# Substitutions in a minibinder against dynein light chain

The target was dynein light chain from Bilateria, a small protein that binds many different partners.

Target sequence: MAAYNKAVIKSVDLSDVMQQDAVDVAKEAVSRNVIERDIATYIKAEFDLKYSHTWHCVAGQNHGNYFTYEARHFIHFMLGHLSLLLFKAG

Starting binder, 73 residues: SPGELSEAERELVLSFVEGQVEGAESVREMESSLEMLRDVIEEASGRDSPEYREFKRRLEELRRELERRKAAA

In silico complex, binder last:
Amino acid sequence: MAAYNKAVIKSVDLSDVMQQDAVDVAKEAVSRNVIERDIATYIKAEFDLKYSHTWHCVAGQNHGNYFTYEARHFIHFMLGHLSLLLFKAG
Amino acid sequence: SPGELSEAERELVLSFVEGQVEGAESVREMESSLEMLRDVIEEASGRDSPEYREFKRRLEELRRELERRKAAA
Repeated sequence: MAAYNKAVIKSVDLSDVMQQDAVDVAKEAVSRNVIERDIATYIKAEFDLKYSHTWHCVAGQNHGNYFTYEARHFIHFMLGHLSLLLFKAG
Repeated sequence: SPGELSEAERELVLSFVEGQVEGAESVREMESSLEMLRDVIEEASGRDSPEYREFKRRLEELRRELERRKAAA
């Protein structure tokens, strides 16, 4: 029985479908992995496979950082206390 | 080239990681954040790139600041 993690979108420049996929893939990543680096690697790998290269993902525990985004094709979201940044290079 | 980070993309990921390092409660948490940023830069530009060297310098400064704050507490 997996613990429920609440997803909160902080900032995004992705389609609604991709936003939902990011949340769903992140939930799966957390269910399979404990270490944040492994979680980020899982999410990146799934997005590279589904939406083609090249995606990057970074994870951490700190929630209070807001910054101005000029990039495209990104999502910054929370899953429980985990903060996630996922973006496509290029 | 494909996969290379634009200036905006570099700023995005650096800003995120800086926030994680500034808020880190342990050296291990900061190191985790640095490792992931290294993975991003290495895949995009490789370890020999000027971008990687600049990233490393900035994050070493943040690591030192974290150690100073923890020593002062």

The site covered a mostly hydrophobic strand surface (V58, F74, L85, F87), its neighbouring loops, and a helix bearing R37 and K44. The binder faced it with its first two helices. All structures and binding outcomes here were predicted by computer, not measured.

## Round 1: E to Q at position 9, L to F at 12, M to L at 36, V to H at 40

Compared with the starting binder, these substitutions produced much looser predicted binding and no reliable pose. Binder L12 had sat among target A71, F74, L85 and F87, where a rigid ring may fit poorly, but any of the four changes could have been responsible.

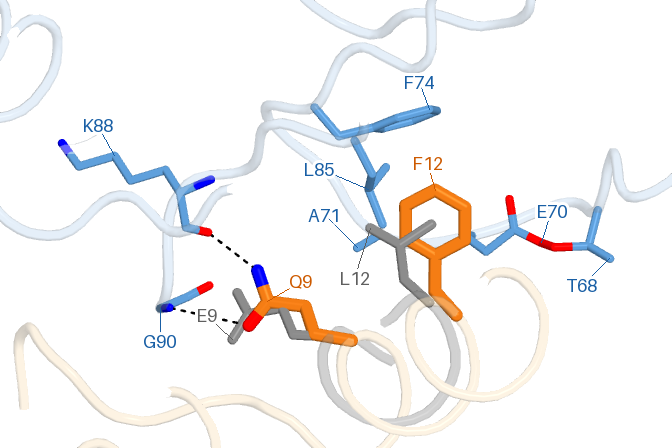
L to F at 12 and E to Q at 9 near target F74, L85 and G90, with old side chains gray, new ones orange and target residues blue. Dashes in these pictures mark polar contacts in a single prediction; the text follows the consensus of the predictions, so the two can differ.

## Round 2: G to I at position 3, S to G at 15, M to Q at 36

This set was predicted to grip the target more firmly and became the working design. Binder I3 packed against target A89, which glycine had only grazed. On helix 2, Q36 kept methionine's packing against target R37, V58 and A59 and added a hydrogen bond to the A59 backbone. These gains plausibly outweighed losing binder S15's contact with target F67 and binder E35's salt bridge to R37.

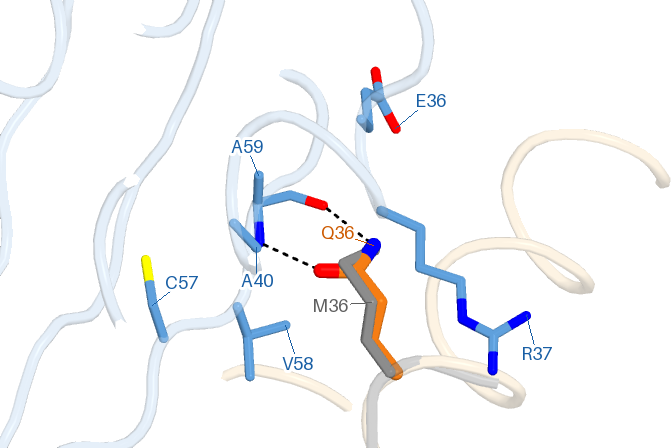
M to Q at 36 beside target R37, V58 and A59.

## Round 3: I to V at position 3, L to K at 12, G to A at 15, D to S at 39

The predicted effect was a large impairment. Binder K12 brought charge into a hydrophobic patch and lost target F87, while S39 gave up the salt bridge to target R37. Either could have outweighed binder A15's new packing on target F67.

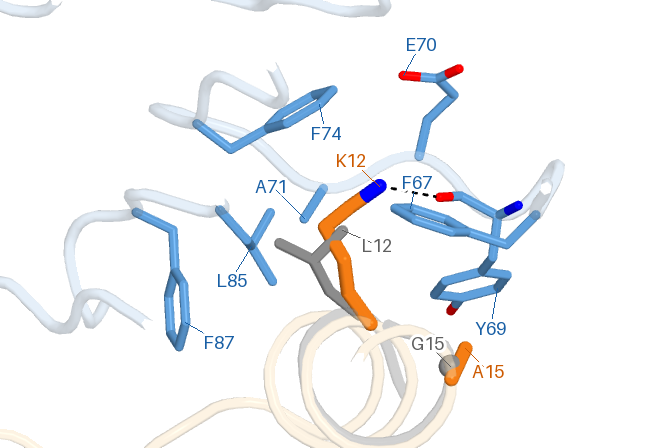
L to K at 12 and G to A at 15 near target F67, F74 and F87.

## Round 4: F to I at position 16, Q to R at 36, E to K at 43

Modelled binding was much looser than the working design's, and the placement was uncertain. Binder F16 had covered target V58, H76 and S83 through L85, a wide area for isoleucine. The new positive charges may also have been repelled by target R37 and K44.

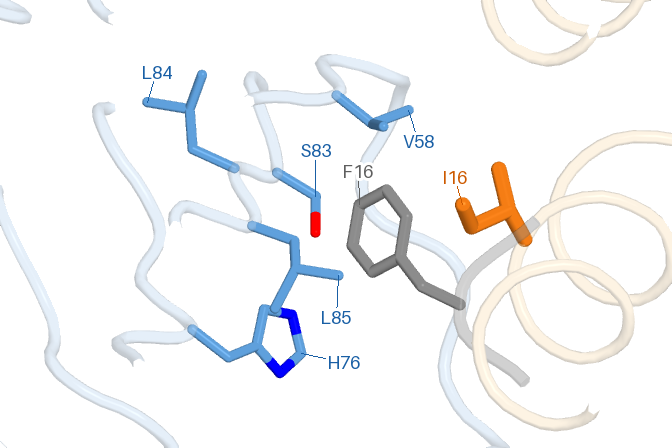
F to I at 16, overlaid on the earlier pose, near target V58, H76 and L85.

## Round 5: Q to E at position 20, L to A at 37, G to P at 46, A to Q at 73

The variant was expected to grip less firmly. Binder E20 added backbone hydrogen bonds to target N62 and H63, so the contacts did not explain the decline. The other positions lay off the interface, where alanine or proline may have disturbed the binder's fold.

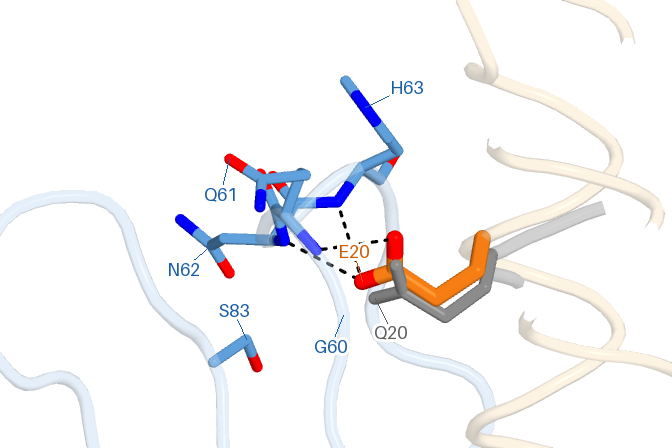
Q to E at 20 beside target Q61, N62 and H63.

## Round 6: G to V at position 23, Q to H at 36, D to G at 39, V to I at 40

A severe impairment was predicted, with no dependable complex. The set replaced binder residues that had bonded to target H63, A59 and R37. Glycine at 39 may also have loosened helix 2.

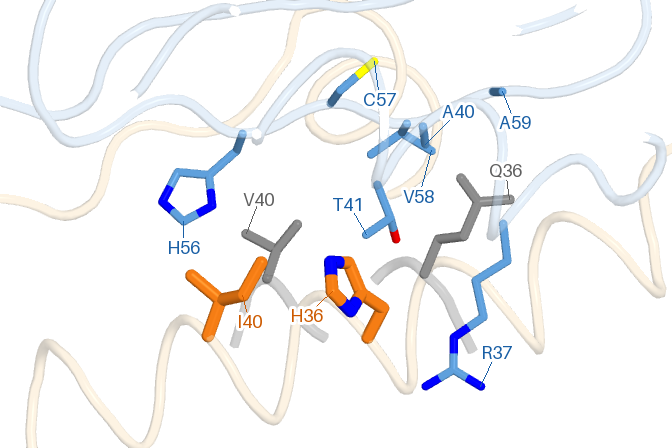
Q to H at 36 and V to I at 40, overlaid on the earlier pose, near target R37, H56 and A59.

## Round 7: I to Q at position 3, L to W at 5, E to W at 11, Q to L at 36

Predicted binding was far looser, and the binder's position was unresolved. Leucine at 36 could not offer a side-chain hydrogen bond to target A59. Neither could the starting methionine, however, so branching or the accompanying changes may have mattered more.

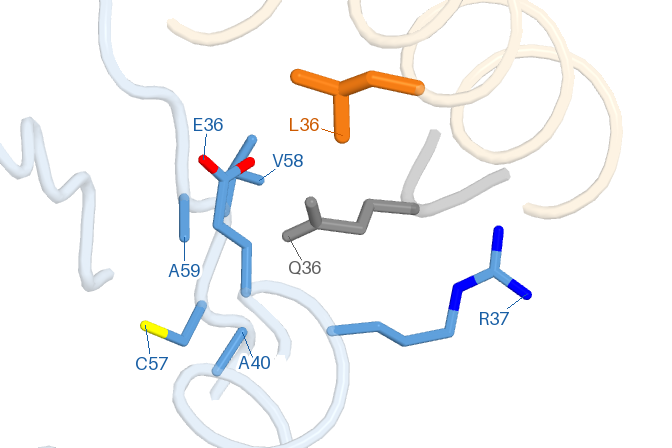
Q to L at 36 near target R37, V58 and A59.

## Round 8: L to M at position 12, E to A at 35, G to E at 46, E to A at 51

The resulting binder gripped more firmly in the prediction and was carried forward. On helix 1, flexible M12 kept leucine's partners, target Y69, A71, F74, L85 and F87. Binder A35 packed against target R37, which glutamate had only brushed. Positions 46 and 51 made no lasting target contact, so any contribution was probably indirect.

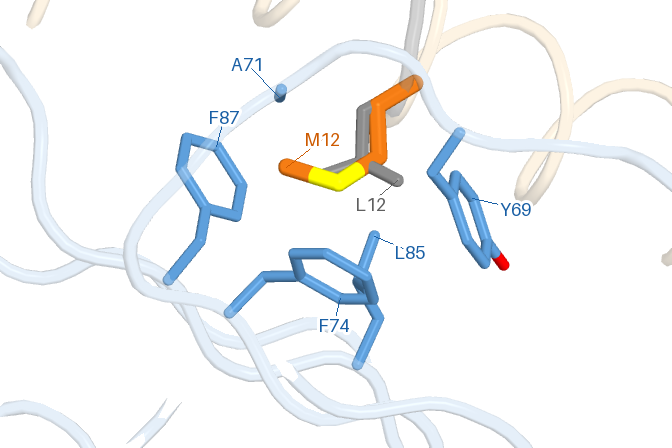
L to M at 12 among target Y69, A71, F74, L85 and F87.

## Round 9: E to D at position 9, F to L at 16, V to T at 17

The computed result was a large impairment. Binder L16 lost target H76, S83 and L84, suggesting that leucine could not cover the ring's footprint. The shorter D9 also lost the hydrogen bond to target G90's backbone.

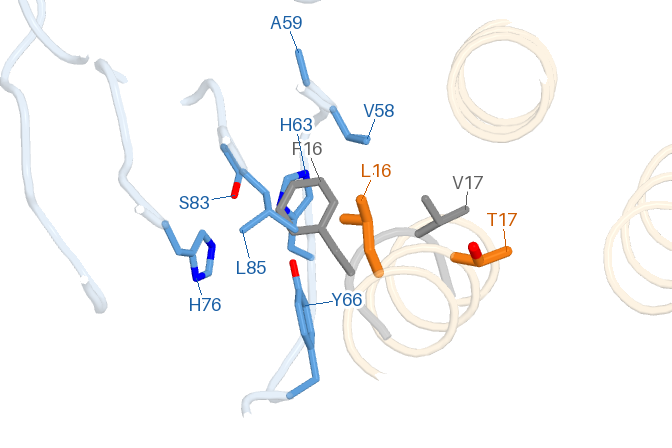
F to L at 16 and V to T at 17 near target V58, H76 and L85.

## Round 10: I to Y at position 3, L to W at 5, E to Y at 22

Predicted binding was about equivalent, and the working design stayed. In the opening loop, binder Y3 and W5 added packing on target G90 and H56, respectively, but binder E9 lost its hold on A89 and G90. The gains and losses may have cancelled.

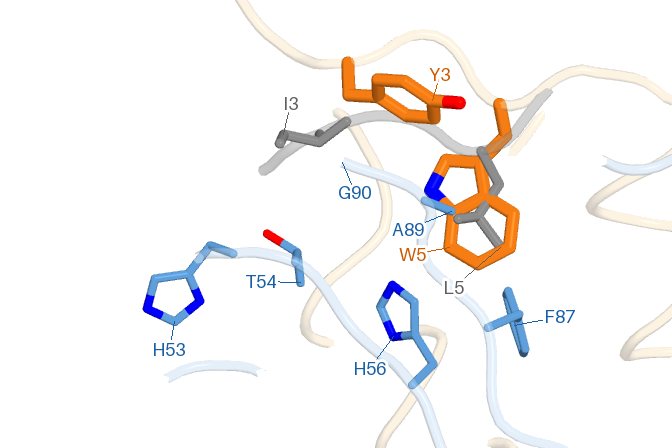
L to W at 5 and I to Y at 3 near target H56, F87 and A89.

## Round 11: I to D at position 3, M to A at 12, Q to D at 20

The modelled grip was much less firm. Binder A12 scarcely reached the hydrophobic patch, probably leaving it underfilled. Binder D20 placed a negative charge near target E36, and D3 traded packing on target A89 for a hydrogen bond to T54.

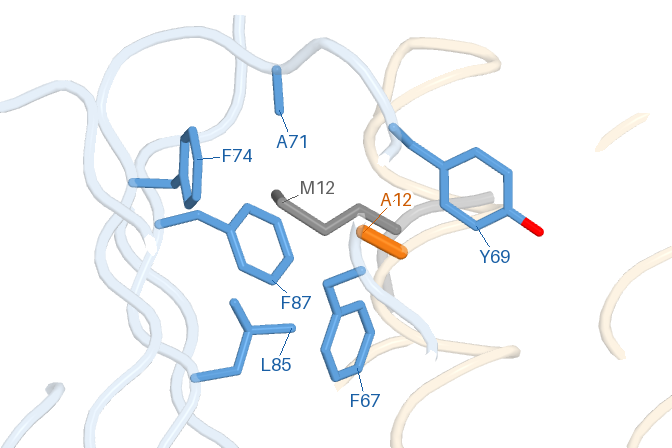
M to A at 12 near target F74, L85 and F87.

## Round 12: M to A at position 12, V to I at 13, F to M at 16, G to A at 23

A major impairment was predicted. Binder A12 retained only target Y69, and M16 lost target H76. Shrinking the main hydrophobic side chains together probably cost more than binder A23's packing on target H63 returned.

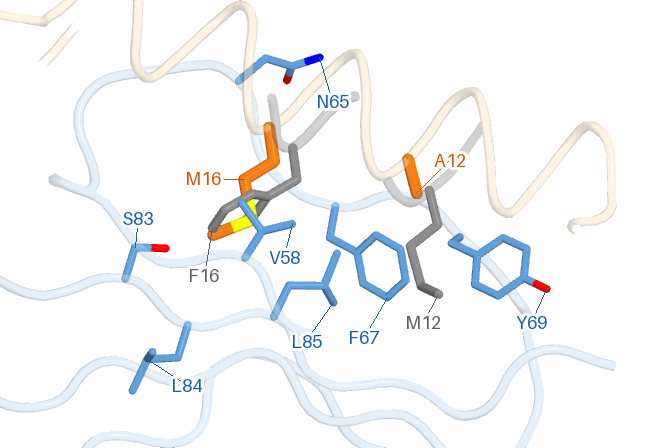
F to M at 16 and M to A at 12 near target V58, Y69 and L85.

## Round 13: L to F at position 5, V to L at 40, E to M at 43

These changes produced looser computed binding. Binder F5 added packing on target H56, and L40 kept its contact there. Binder M43 still touched target K44 but could not form the salt bridge, a plausible cost despite removing a like charge near target D48.

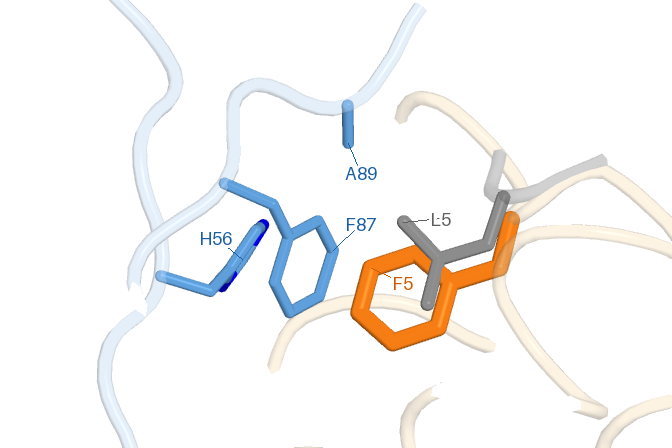
L to F at 5 beside target H56, F87 and A89.

## Round 14: I to Y at position 3, A to Q at 24, A to N at 44

The binder was predicted to hold far less firmly. Its N44 gained a hydrogen bond to target H56, but Y3 left target A89, and binder E29 lost target Q61 and H63 while approaching the like-charged E36. Since tyrosine at 3 was tolerated in round 10, context seemed important.

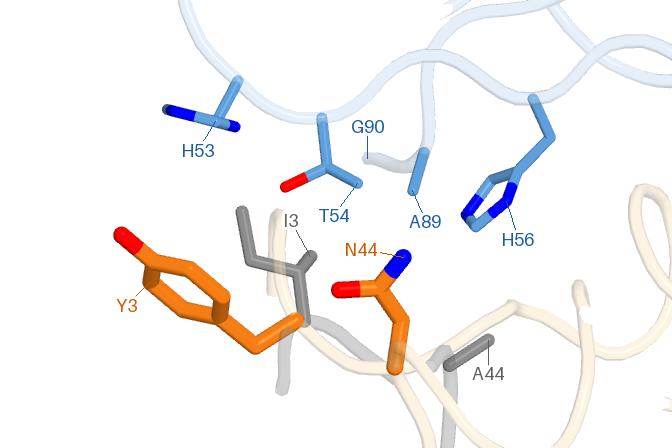
I to Y at 3 and A to N at 44 near target T54, H56 and A89.

## Round 15: I to M at position 3, E to L at 9, M to F at 12, V to L at 13

The expected effect was a large impairment. Binder F12 touched only target F67 and F74, suggesting a poor fit for the ring. Binder M3 and L13 lost their contacts, and L9 lost the hydrogen bond to target G90.

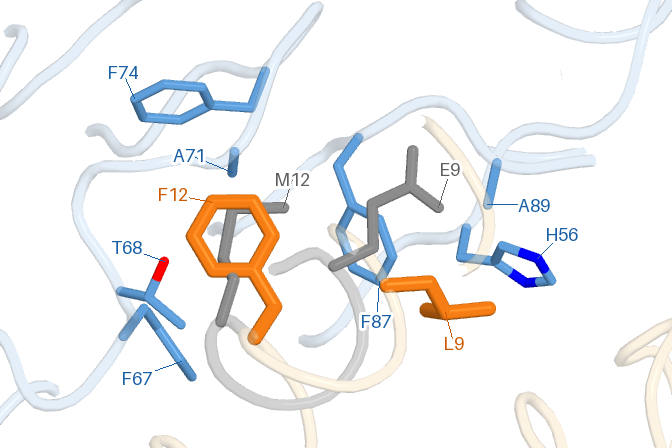
M to F at 12 and E to L at 9 near target F67, F74 and F87.

## Round 16: E to Y at position 29, A to L at 35, V to E at 40

Modelled binding was much looser, without a trustworthy arrangement. Binder E29 had hydrogen-bonded to target H63, and V40 had rested on target H56. Bulk at 29 or charge at 40 could have unseated helix 2.

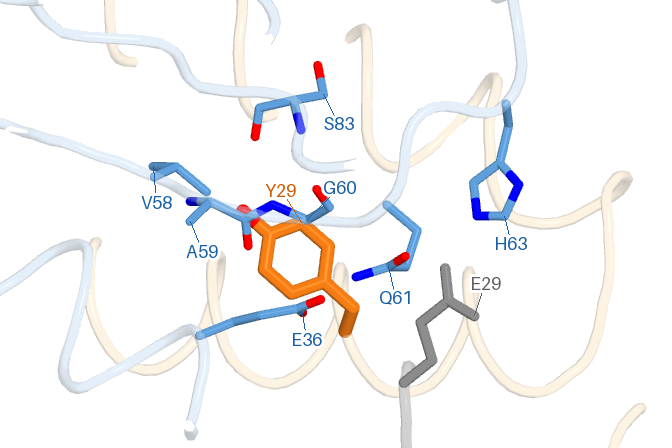
E to Y at 29, overlaid on the earlier pose, near target Q61 and H63.

## Round 17: G to D at position 19, A to E at 24, D to Y at 39

The predicted grip was far less firm. Binder D19 gained a hydrogen bond to target N65, but binder G23 and E29 lost theirs to target H63. Tyrosine at 39 also removed the salt bridge to target R37, probably adding to the cost.

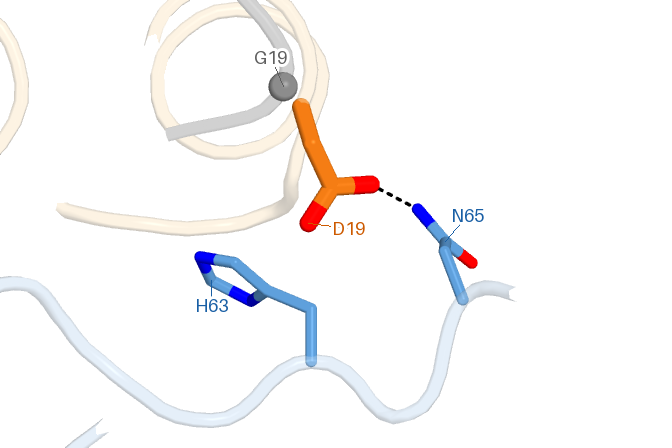
G to D at 19 beside target H63 and N65.

## Round 18: M to L at position 12, A to E at 35, R to Y at 63

The prediction was roughly a wash, and the set was not kept. Binder L12 matched methionine's contacts, E35 only brushed target R37, and Y63 lay off the interface. Reversing half of round 8 cost little, hinting that positions 46 and 51 had contributed there.

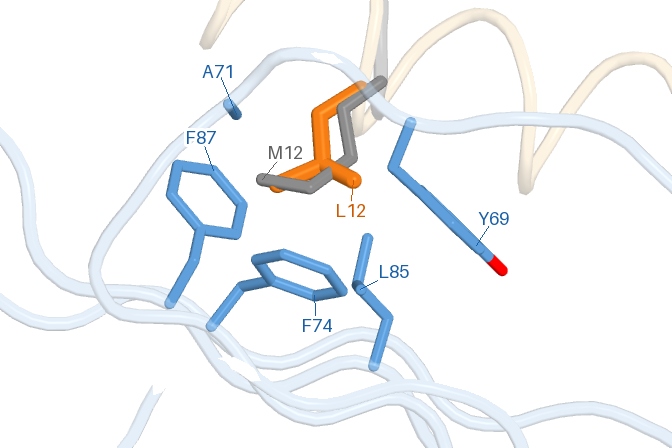
M to L at 12 among target A71, F74, L85 and F87.

## Round 19: I to N at position 3, M to W at 12, V to I at 17, G to N at 19

Computed binding was much looser despite new contacts from binder N3, I17 and N19 to target T54, V58 and N65, respectively. Binder W12 lost target L85, and binder F16 lost target H76, suggesting that the large ring displaced helix 1.

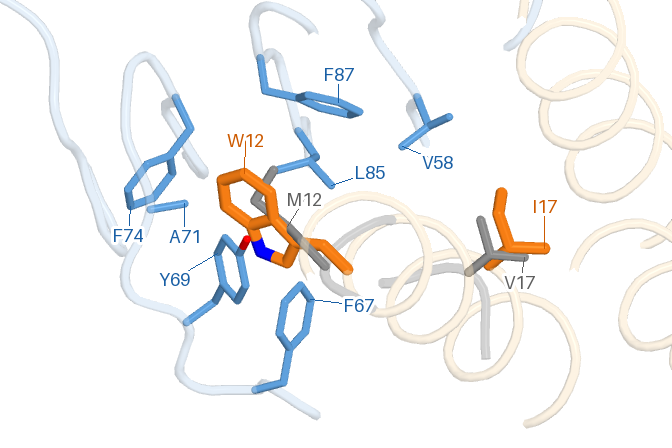
M to W at 12 and V to I at 17 near target V58, F74 and L85.

## The final design

The round 8 design was the best overall, with a confidently modelled interface and tighter predicted binding than the start. It carried I3, G15 and Q36 from round 2, plus M12, A35, E46 and A51.

Final binder: SPIELSEAEREMVLGFVEGQVEGAESVREMESSLAQLRDVIEEASERDSPAYREFKRRLEELRRELERRKAAA

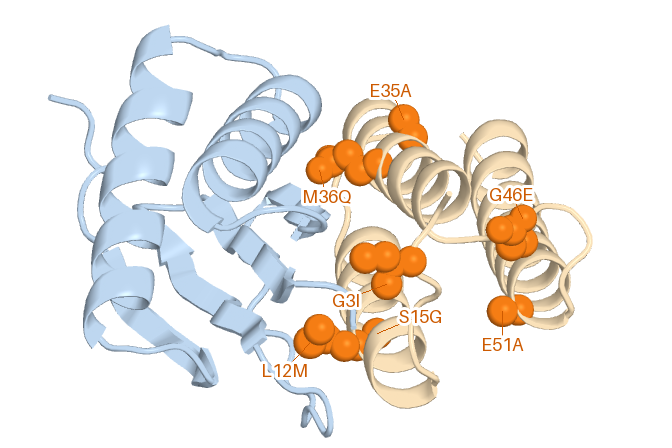
The final complex, with the target pale blue, the binder pale orange and side chains that differ from the start as orange spheres.

## What this target wants from a binder

Substitutions always came in groups, so each preference is an inference. On binder helix 1, the predictions favored leucine or methionine at 12 against target F74, L85 and F87, and phenylalanine at 16 over target V58 and H76. They also favored glutamate at 9 and glutamine at 20 for hydrogen bonds to the target backbone, and isoleucine at 3 against target A89.

On helix 2, they favored glutamine at 36 for target A59's backbone, valine at 40 against target H56, and acidic residues at 29, 39 and 43 facing target H63, R37 and K44.

The predictions argued against alanine, lysine or aromatic rings at binder position 12, replacing binder F16, and giving up the salt bridges. Extra hydrogen bonds at the rim did not rescue designs that lost these central contacts.